# Tuning a nanobody against fungal cytochrome c oxidase subunit 6

A glutamate sits on a helix of fungal mitochondrial cytochrome c oxidase subunit 6, and all three binding loops of our starting nanobody reach it. We change that binder a few residues at a time, comparing each variant with the best design so far, the template. Nothing here comes from a binding experiment: every structure and outcome is computed.

Target sequence: MSHSQDRNNFESFNEKYEKFFKNVEDLFELQRGLNNAFAYDFVPMPSVIEEALRAARRVNDFPTAVRIFEGIKHKVKNKKQYQQYLDELKSLREELGISLKEELM

Starting nanobody: EVQLVESGGGLVQPGGSLRLSCAASGRTFSRLNMGWFRQAPGQEREFVALIRYYNGRTDYSDSAKGRFTISRDNAKNTVYLQMNSLKPEDTGVYFCAAVYLPSDDWDYWGQGTQVTVSS

Modelled complex:
Amino acid sequence: MSHSQDRNNFESFNEKYEKFFKNVEDLFELQRGLNNAFAYDFVPMPSVIEEALRAARRVNDFPTAVRIFEGIKHKVKNKKQYQQYLDELKSLREELGISLKEELM
Amino acid sequence: EVQLVESGGGLVQPGGSLRLSCAASGRTFSRLNMGWFRQAPGQEREFVALIRYYNGRTDYSDSAKGRFTISRDNAKNTVYLQMNSLKPEDTGVYFCAAVYLPSDDWDYWGQGTQVTVSS
């Protein structure tokens, strides 16, 4: 499946959304960006997720931060892949004070 | 596509040091998690060290902790393994590995470089 065009599209996708989320300061634009990014057949890389989570913190919208992790959970293939994302983002979640949906029950 | 080429292996006395290098080709090196594995004759390949692209955090096997240091230089598309206080038990072929997350396994492997620790 992988060839240079598909890899370029994935790289461009991640670069685009890293920049977008880094610069967004408005909840409506944040949510639109999340809808668009998660509509791709790509799973956004942890660096994109970081910028989206920091944006959610900037706009002070905790539900969006929870939604981001729920989005990753549903886009990855299995629990092992979801755990990989949780491990990659652990320090960030602690820094930002983010609880996962399963932790709120 | 990612290609990995290891170098820096050789013969060294117990207590000595070696620095392994893994040169990666590809535009996306800065987005790869990188690792080192090793394999002694007749043994399964075993994990040695991991460095993450995202936050640079590292993980080590119990046998490597305190003696080995993994690092990366994104400008040179290179990952390193500094091995100190080498023991005969460290002898084996050392492989560089790489993966984009999410994945079930390591996607890219080098050819390996031989490390021999002997008097």

Numbering is sequential along each chain, with no antibody scheme, which makes that glutamate the target's Glu88. All mutations are in the nanobody.

## 1. Pro102Gly

Pro102, in CDR3, rests against the target's Val43, Val76, Gln81 and Tyr85. Up, down, or flat: predicted binding after Pro102Gly?

Result: Down. The model cannot place the binder reliably. In this version of the loop, proline's ring may supply useful contact or stiffness.

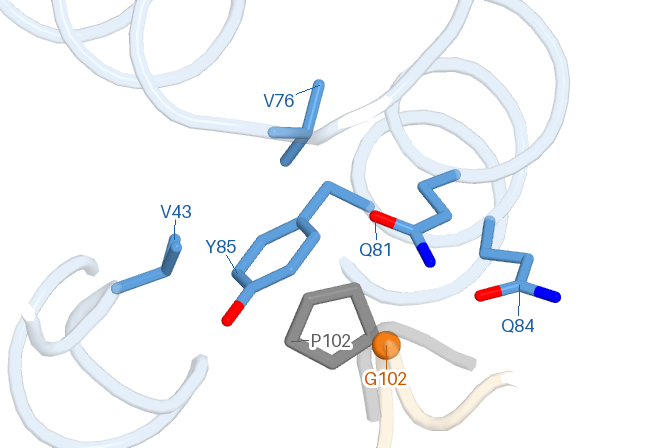
Pro102Gly near target Val43, Val76, Gln81 and Tyr85, with the old side chain gray, the new one orange and target residues blue. Dashes in these pictures mark polar contacts in a single prediction; only those that persist from model to model count as bonds in the text.

## 2. Tyr53Ile + Tyr54Arg + Pro102Thr

In CDR2, Tyr53 covers target Met45, Pro46 and Ser47, while Tyr54 lies against Pro46, Ser47, Glu50, Glu88 and Leu89. They hydrogen-bond to Ser47 and Glu50, respectively. With both replaced, along with Pro102, is binding predicted to be more or less avid?

Result: Far less avid, it seems. No dependable pose emerges. Losing both rings plausibly hurts, but the blame cannot be divided among these mutations.

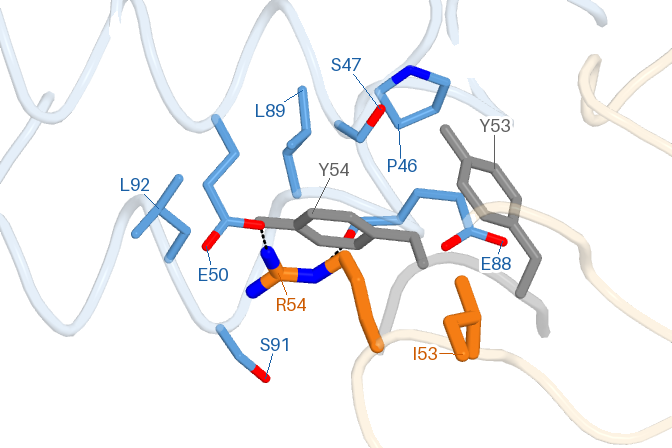
Tyr53Ile and Tyr54Arg beside target Pro46, Ser47, Glu50 and Glu88.

## 3. Leu101Phe

Leu101, in CDR3, touches target Gln84 and Glu88. If it became phenylalanine, would predicted binding suffer?

Result: No, it would improve. Phe101 keeps those partners and also reaches Pro46 and Tyr85, so the broader ring probably fills the space better. The binder's Arg31 gains a salt bridge to Glu11, although Asn33 loses its hydrogen bond to Glu88 and some nearby packing goes. This becomes the template.

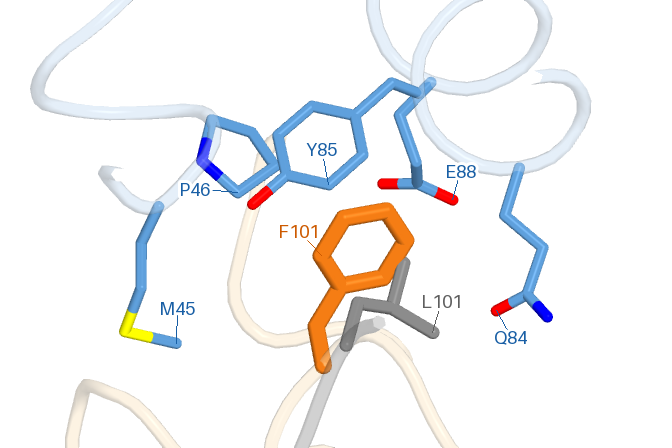
Leu101Phe among target Pro46, Gln84, Tyr85 and Glu88.

## 4. Asn33Glu

Asn33, in CDR1, now has no lasting contact with the target. Is Asn33Glu likely to harm binding?

Result: Yes, severe harm is predicted. The binder's placement becomes uncertain. A likely cause is repulsion, since the new negative charge would sit near target Glu88.

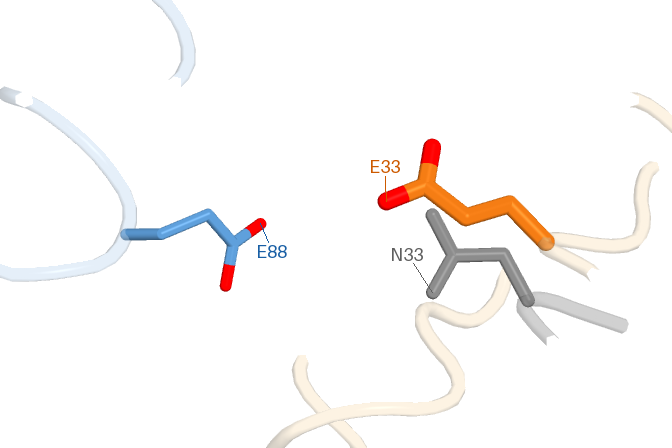
Asn33Glu near target Glu88.

## 5. Pro102Leu

In the current template, Pro102 leans on target Gln81, Gln84 and Tyr85. Does modelled binding go up, go down or stay flat with leucine here?

Result: Flat. Leucine meets the same residues, while the binder's Ser103 loses a backbone hydrogen bond to Gln84. Proline's rigidity appears dispensable here, but leucine offers no advantage, so the template stands.

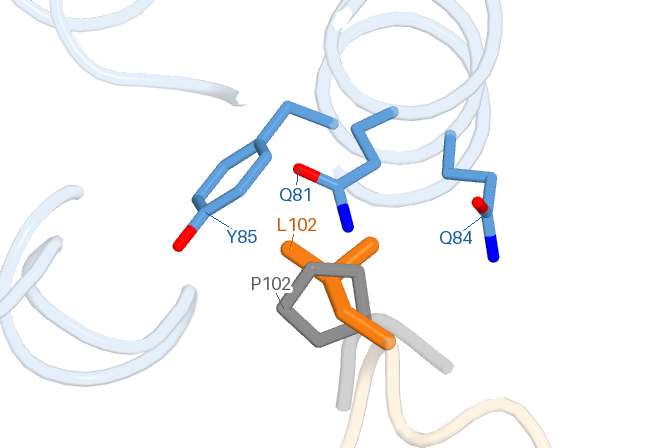
Pro102Leu against target Gln81, Gln84 and Tyr85.

## 6. Tyr54Arg

Tyr54 spans the target from Pro46 to Leu89 and hydrogen-bonds to Glu50. With arginine as the only change, is the binder expected to hold more or less avidly?

Result: Less avidly, it seems. Arg54 forms a salt bridge with Glu50 and a hydrogen bond to Glu88's backbone, but keeps its packing only at Pro46. Neighboring Tyr53 also lets go of Ser47. Matching the charge apparently cannot repay the loss of a broad ring.

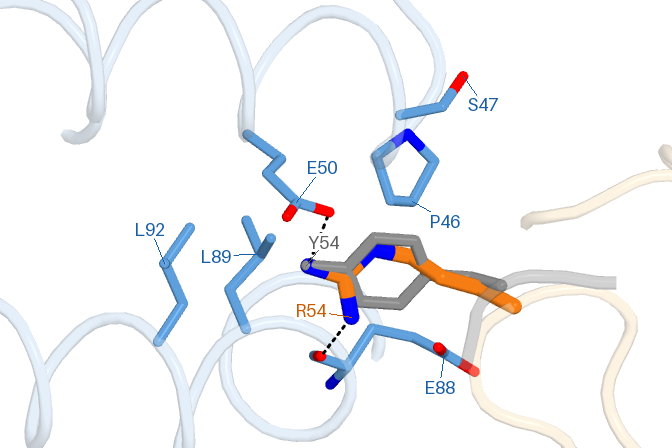
Tyr54Arg with target Pro46, Ser47, Glu50, Glu88 and Leu89.

## 7. Tyr54Phe + Phe101Pro + Pro102Leu

Tyr54 offers its hydroxyl to target Glu50, Phe101 sits among Pro46, Gln84, Tyr85 and Glu88, and Pro102 adjoins Gln81. If all three changed, would computed binding suffer?

Result: Yes, badly. The model finds no convincing arrangement. Pro102Leu was neutral alone, so suspicion falls on the missing hydroxyl, the replacement of Phe101 with a backbone-constraining proline, or the combination.

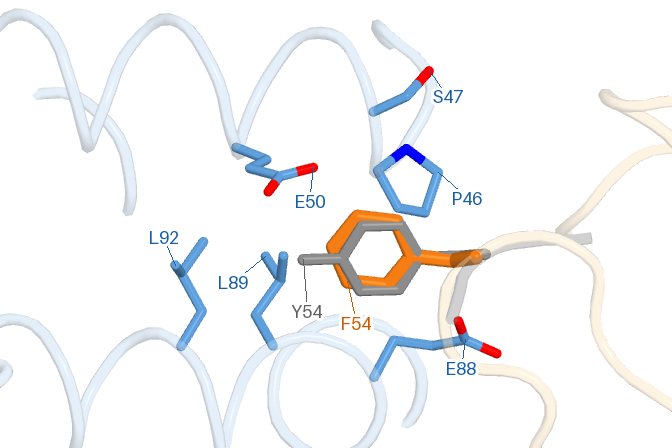
Tyr54Phe, one of this variant's mutations, near target Pro46, Glu50 and Leu89.

## 8. Arg31Gly

Arg31, in CDR1, makes salt bridges with target Glu11 and Glu18 and touches Asn14 and Met45. Is removing its side chain likely to be harmful?

Result: No, the prediction is about neutral. Gly31 only grazes Met45, and the binder's Tyr53 loses some grip. However, Thr28 picks up contacts with Arg7 and Glu11, and Arg52 settles against Glu88. These may compensate, or the salt bridges may be worth little. The template keeps Arg31.

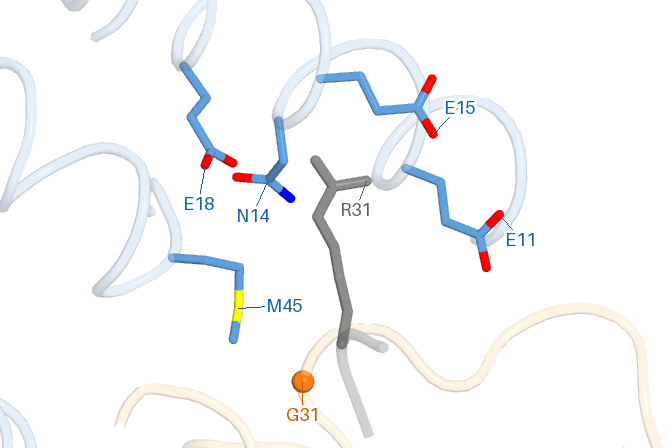
Arg31Gly beside target Glu11, Asn14, Glu18 and Met45.

## 9. Tyr53Trp

Tyr53 lies over target Met45 and Pro46 and hydrogen-bonds to both the side chain and backbone of Ser47. Up, down, or flat: expected binding with tryptophan?

Result: Down. No trustworthy pose is found. Tryptophan is bulkier and lacks the hydroxyl, and either difference could spoil the fit.

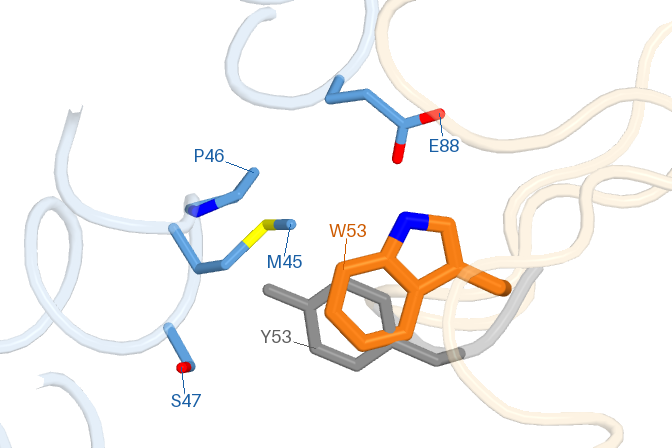
Tyr53Trp next to target Met45, Pro46 and Ser47.

## 10. Val99Gln + Pro102Gly + Asp107Glu

In CDR3, Val99 and Asp107 make no consistent target contact, while Pro102 touches Gln81, Gln84 and Tyr85. After these mutations, does the modelled binder hold more or less avidly?

Result: More avidly, it seems. Glu107, a carbon longer than aspartate, forms a salt bridge with target Arg7 and a hydrogen bond to His3. Gly102's backbone hydrogen-bonds to Gln81, while Gln99 finds no steady partner. The binder's Asp104 gains a salt bridge to Lys80, and Ser103 loses its bond to Gln84.

Pro102Gly alone hurt the starting design, so its effect may depend on context, or its companions may outweigh it. No single mutation can take the credit, and all three enter the template.

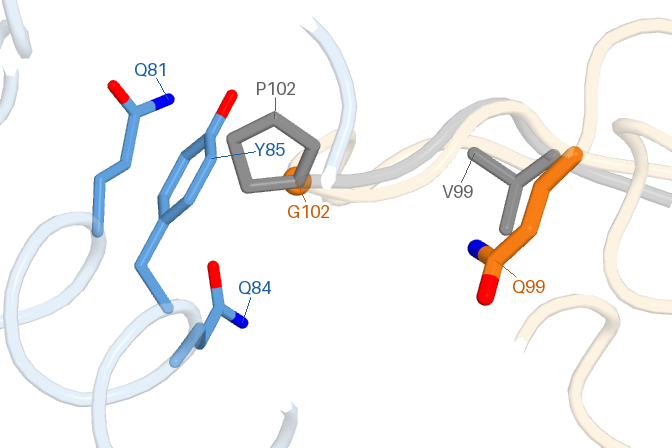
Pro102Gly and Val99Gln with target Gln81, Gln84 and Tyr85.

## 11. Tyr54Ile

Tyr54 still contacts target Pro46, Ser47, Glu50, Glu88 and Leu89. If isoleucine took its place, would predicted binding suffer?

Result: Yes, greatly. The complex can no longer be modelled with confidence. Isoleucine is hydrophobic, but probably too short to span this patch, and it cannot hydrogen-bond to Glu50 through its side chain.

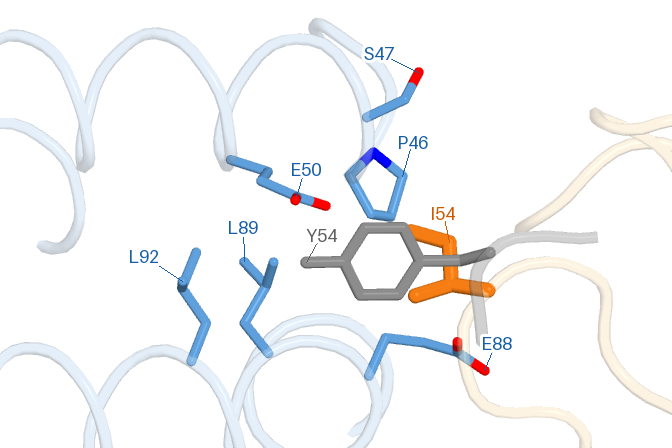
Tyr54Ile facing target Pro46, Glu50, Glu88 and Leu89.

## 12. Gly102Ser

Gly102 meets target Gln81 through a backbone hydrogen bond. Is serine here likely to harm binding?

Result: Yes, harm is predicted. Ser102 merely brushes Gln81 and Gln84, and the bond is gone. Proline and leucine both fitted earlier, so size alone is a poor explanation. The current loop may favor a backbone shape that glycine adopts more easily.

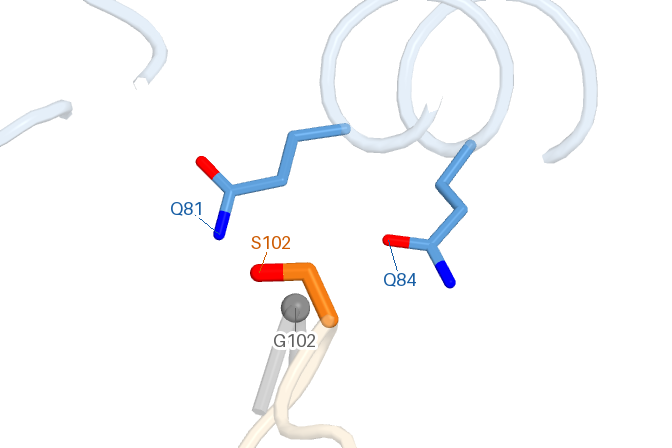
Gly102Ser near target Gln81 and Gln84.

## 13. Tyr54Gly

Glycine removes the whole Tyr54 side chain from its seat between target Pro46, Glu50 and Leu89. Is computed binding up, down or flat?

Result: Sharply down. Gly54 keeps only a faint contact with Glu88, and the binder's Tyr53 stops pressing against Ser47. Phe101 newly reaches Met45, but that seems scant compensation for the missing ring.

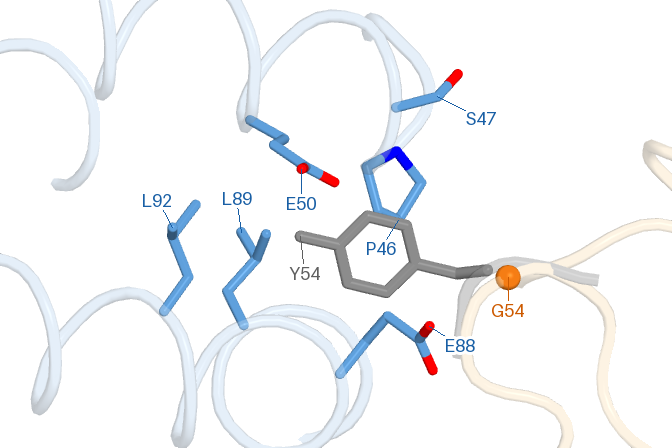
Tyr54Gly with target Pro46, Ser47, Glu50, Glu88 and Leu89.

## 14. Tyr54His + Phe101Leu + Asp104Gly

Tyr54 and Phe101 both touch target Pro46 and Glu88, and Asp104 pairs with Lys80. With all three replaced, should we expect more or less avid binding?

Result: Much less avid, by prediction, with no reliable pose. The variant shrinks one ring, undoes the earlier gain at position 101 and removes a salt-bridging charge. Any of these could contribute.

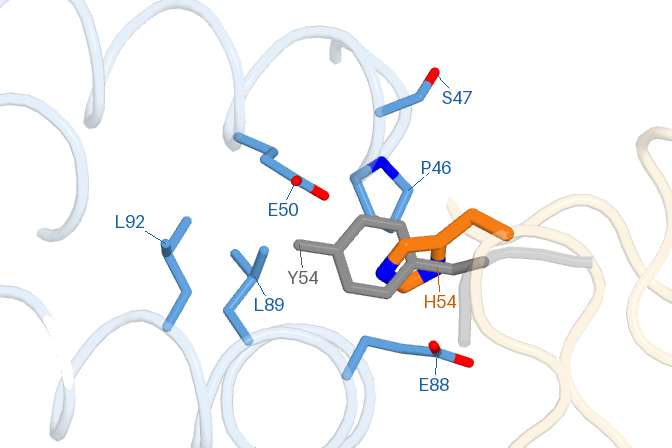
Tyr54His, one of this variant's mutations, near target Pro46, Glu50 and Leu89.

## 15. Asn55Ser

Asn55, in CDR2, only skims target Glu88. If it were serine, would modelled binding suffer?

Result: No, it would improve. Ser55 hydrogen-bonds to Glu88, with backbone bonding also involved, and the binder's Arg52 nestles against the same glutamate. The shorter side chain probably lets the loop meet it at a better angle. Ser55 joins the template.

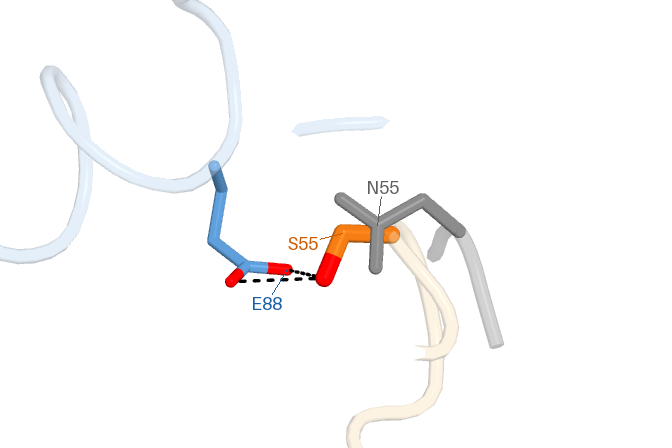
Asn55Ser beside target Glu88.

## 16. Tyr100Glu

Tyr100, in CDR3, rests on target Arg7 and Phe10 and hydrogen-bonds to Glu11. Is glutamate here likely to be harmful?

Result: Yes, the model expects weaker binding. The binder shifts, leaving Glu100 in only marginal contact with Gln84. Its Arg52 trades a salt bridge with Glu88 for one with Asp87, and CDR1 loses contacts with Glu11 and Glu18. Losing the ring and bringing a negative charge toward Glu11 may both contribute. Tyr100 stays.

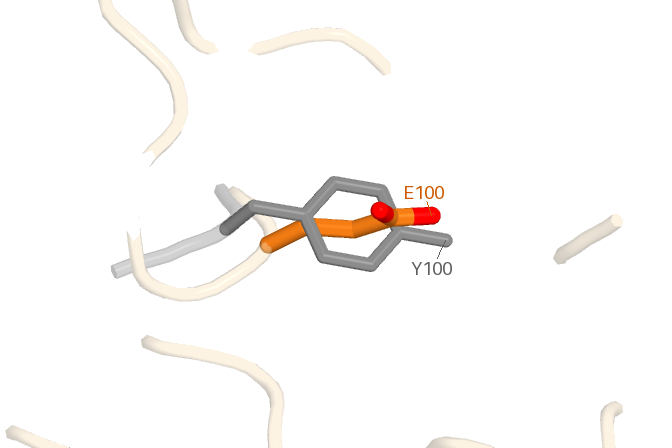
Tyr100Glu, with the old binder laid onto the new pose and no target residue close enough to be drawn.

## What this target wants

The best design is variant 15, carrying Asn55Ser + Val99Gln + Leu101Phe + Pro102Gly + Asp107Glu. It is predicted to bind far better than the start, though its modelled interface is only moderately certain.

Final nanobody: EVQLVESGGGLVQPGGSLRLSCAASGRTFSRLNMGWFRQAPGQEREFVALIRYYSGRTDYSDSAKGRFTISRDNAKNTVYLQMNSLKPEDTGVYFCAAQYFGSDDWEYWGQGTQVTVSS

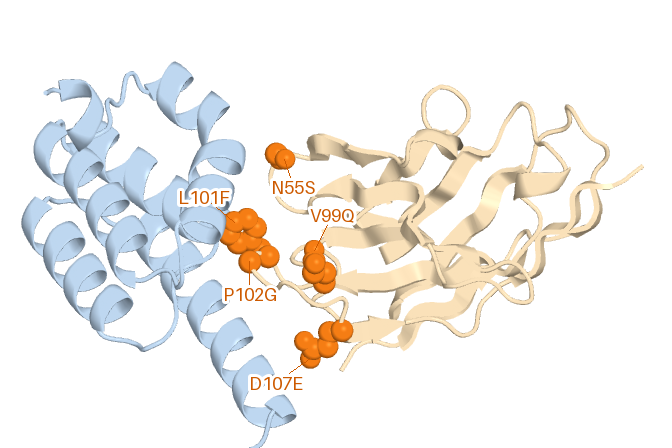
The final complex, with the target pale blue, the binder pale orange and side chains that differ from the start as orange spheres.

The predictions favor an aromatic core on the binder. Tyr54 lies across the target's Pro46, Glu50 and Leu89, and every variant replacing it fares worse. Tyr53 suits Met45 to Ser47, phenylalanine beats leucine at 101 beside Pro46 and Tyr85, and Tyr100 covers Arg7 and Phe10.

Around that core, they favor polar partners matched to the target. The binder's Arg52, Ser55 and Arg57 surround Glu88, while Asp104 and Glu107 pair with Lys80 and Arg7, though of these only Ser55 is tested alone. Glycine suits position 102 in the final loop, and Arg31 appears optional.

They argue against glutamate at binder positions 33 and 100, near the target's own glutamates, against tryptophan at 53 or serine at 102, and against trading the ring at 54 for a salt bridge.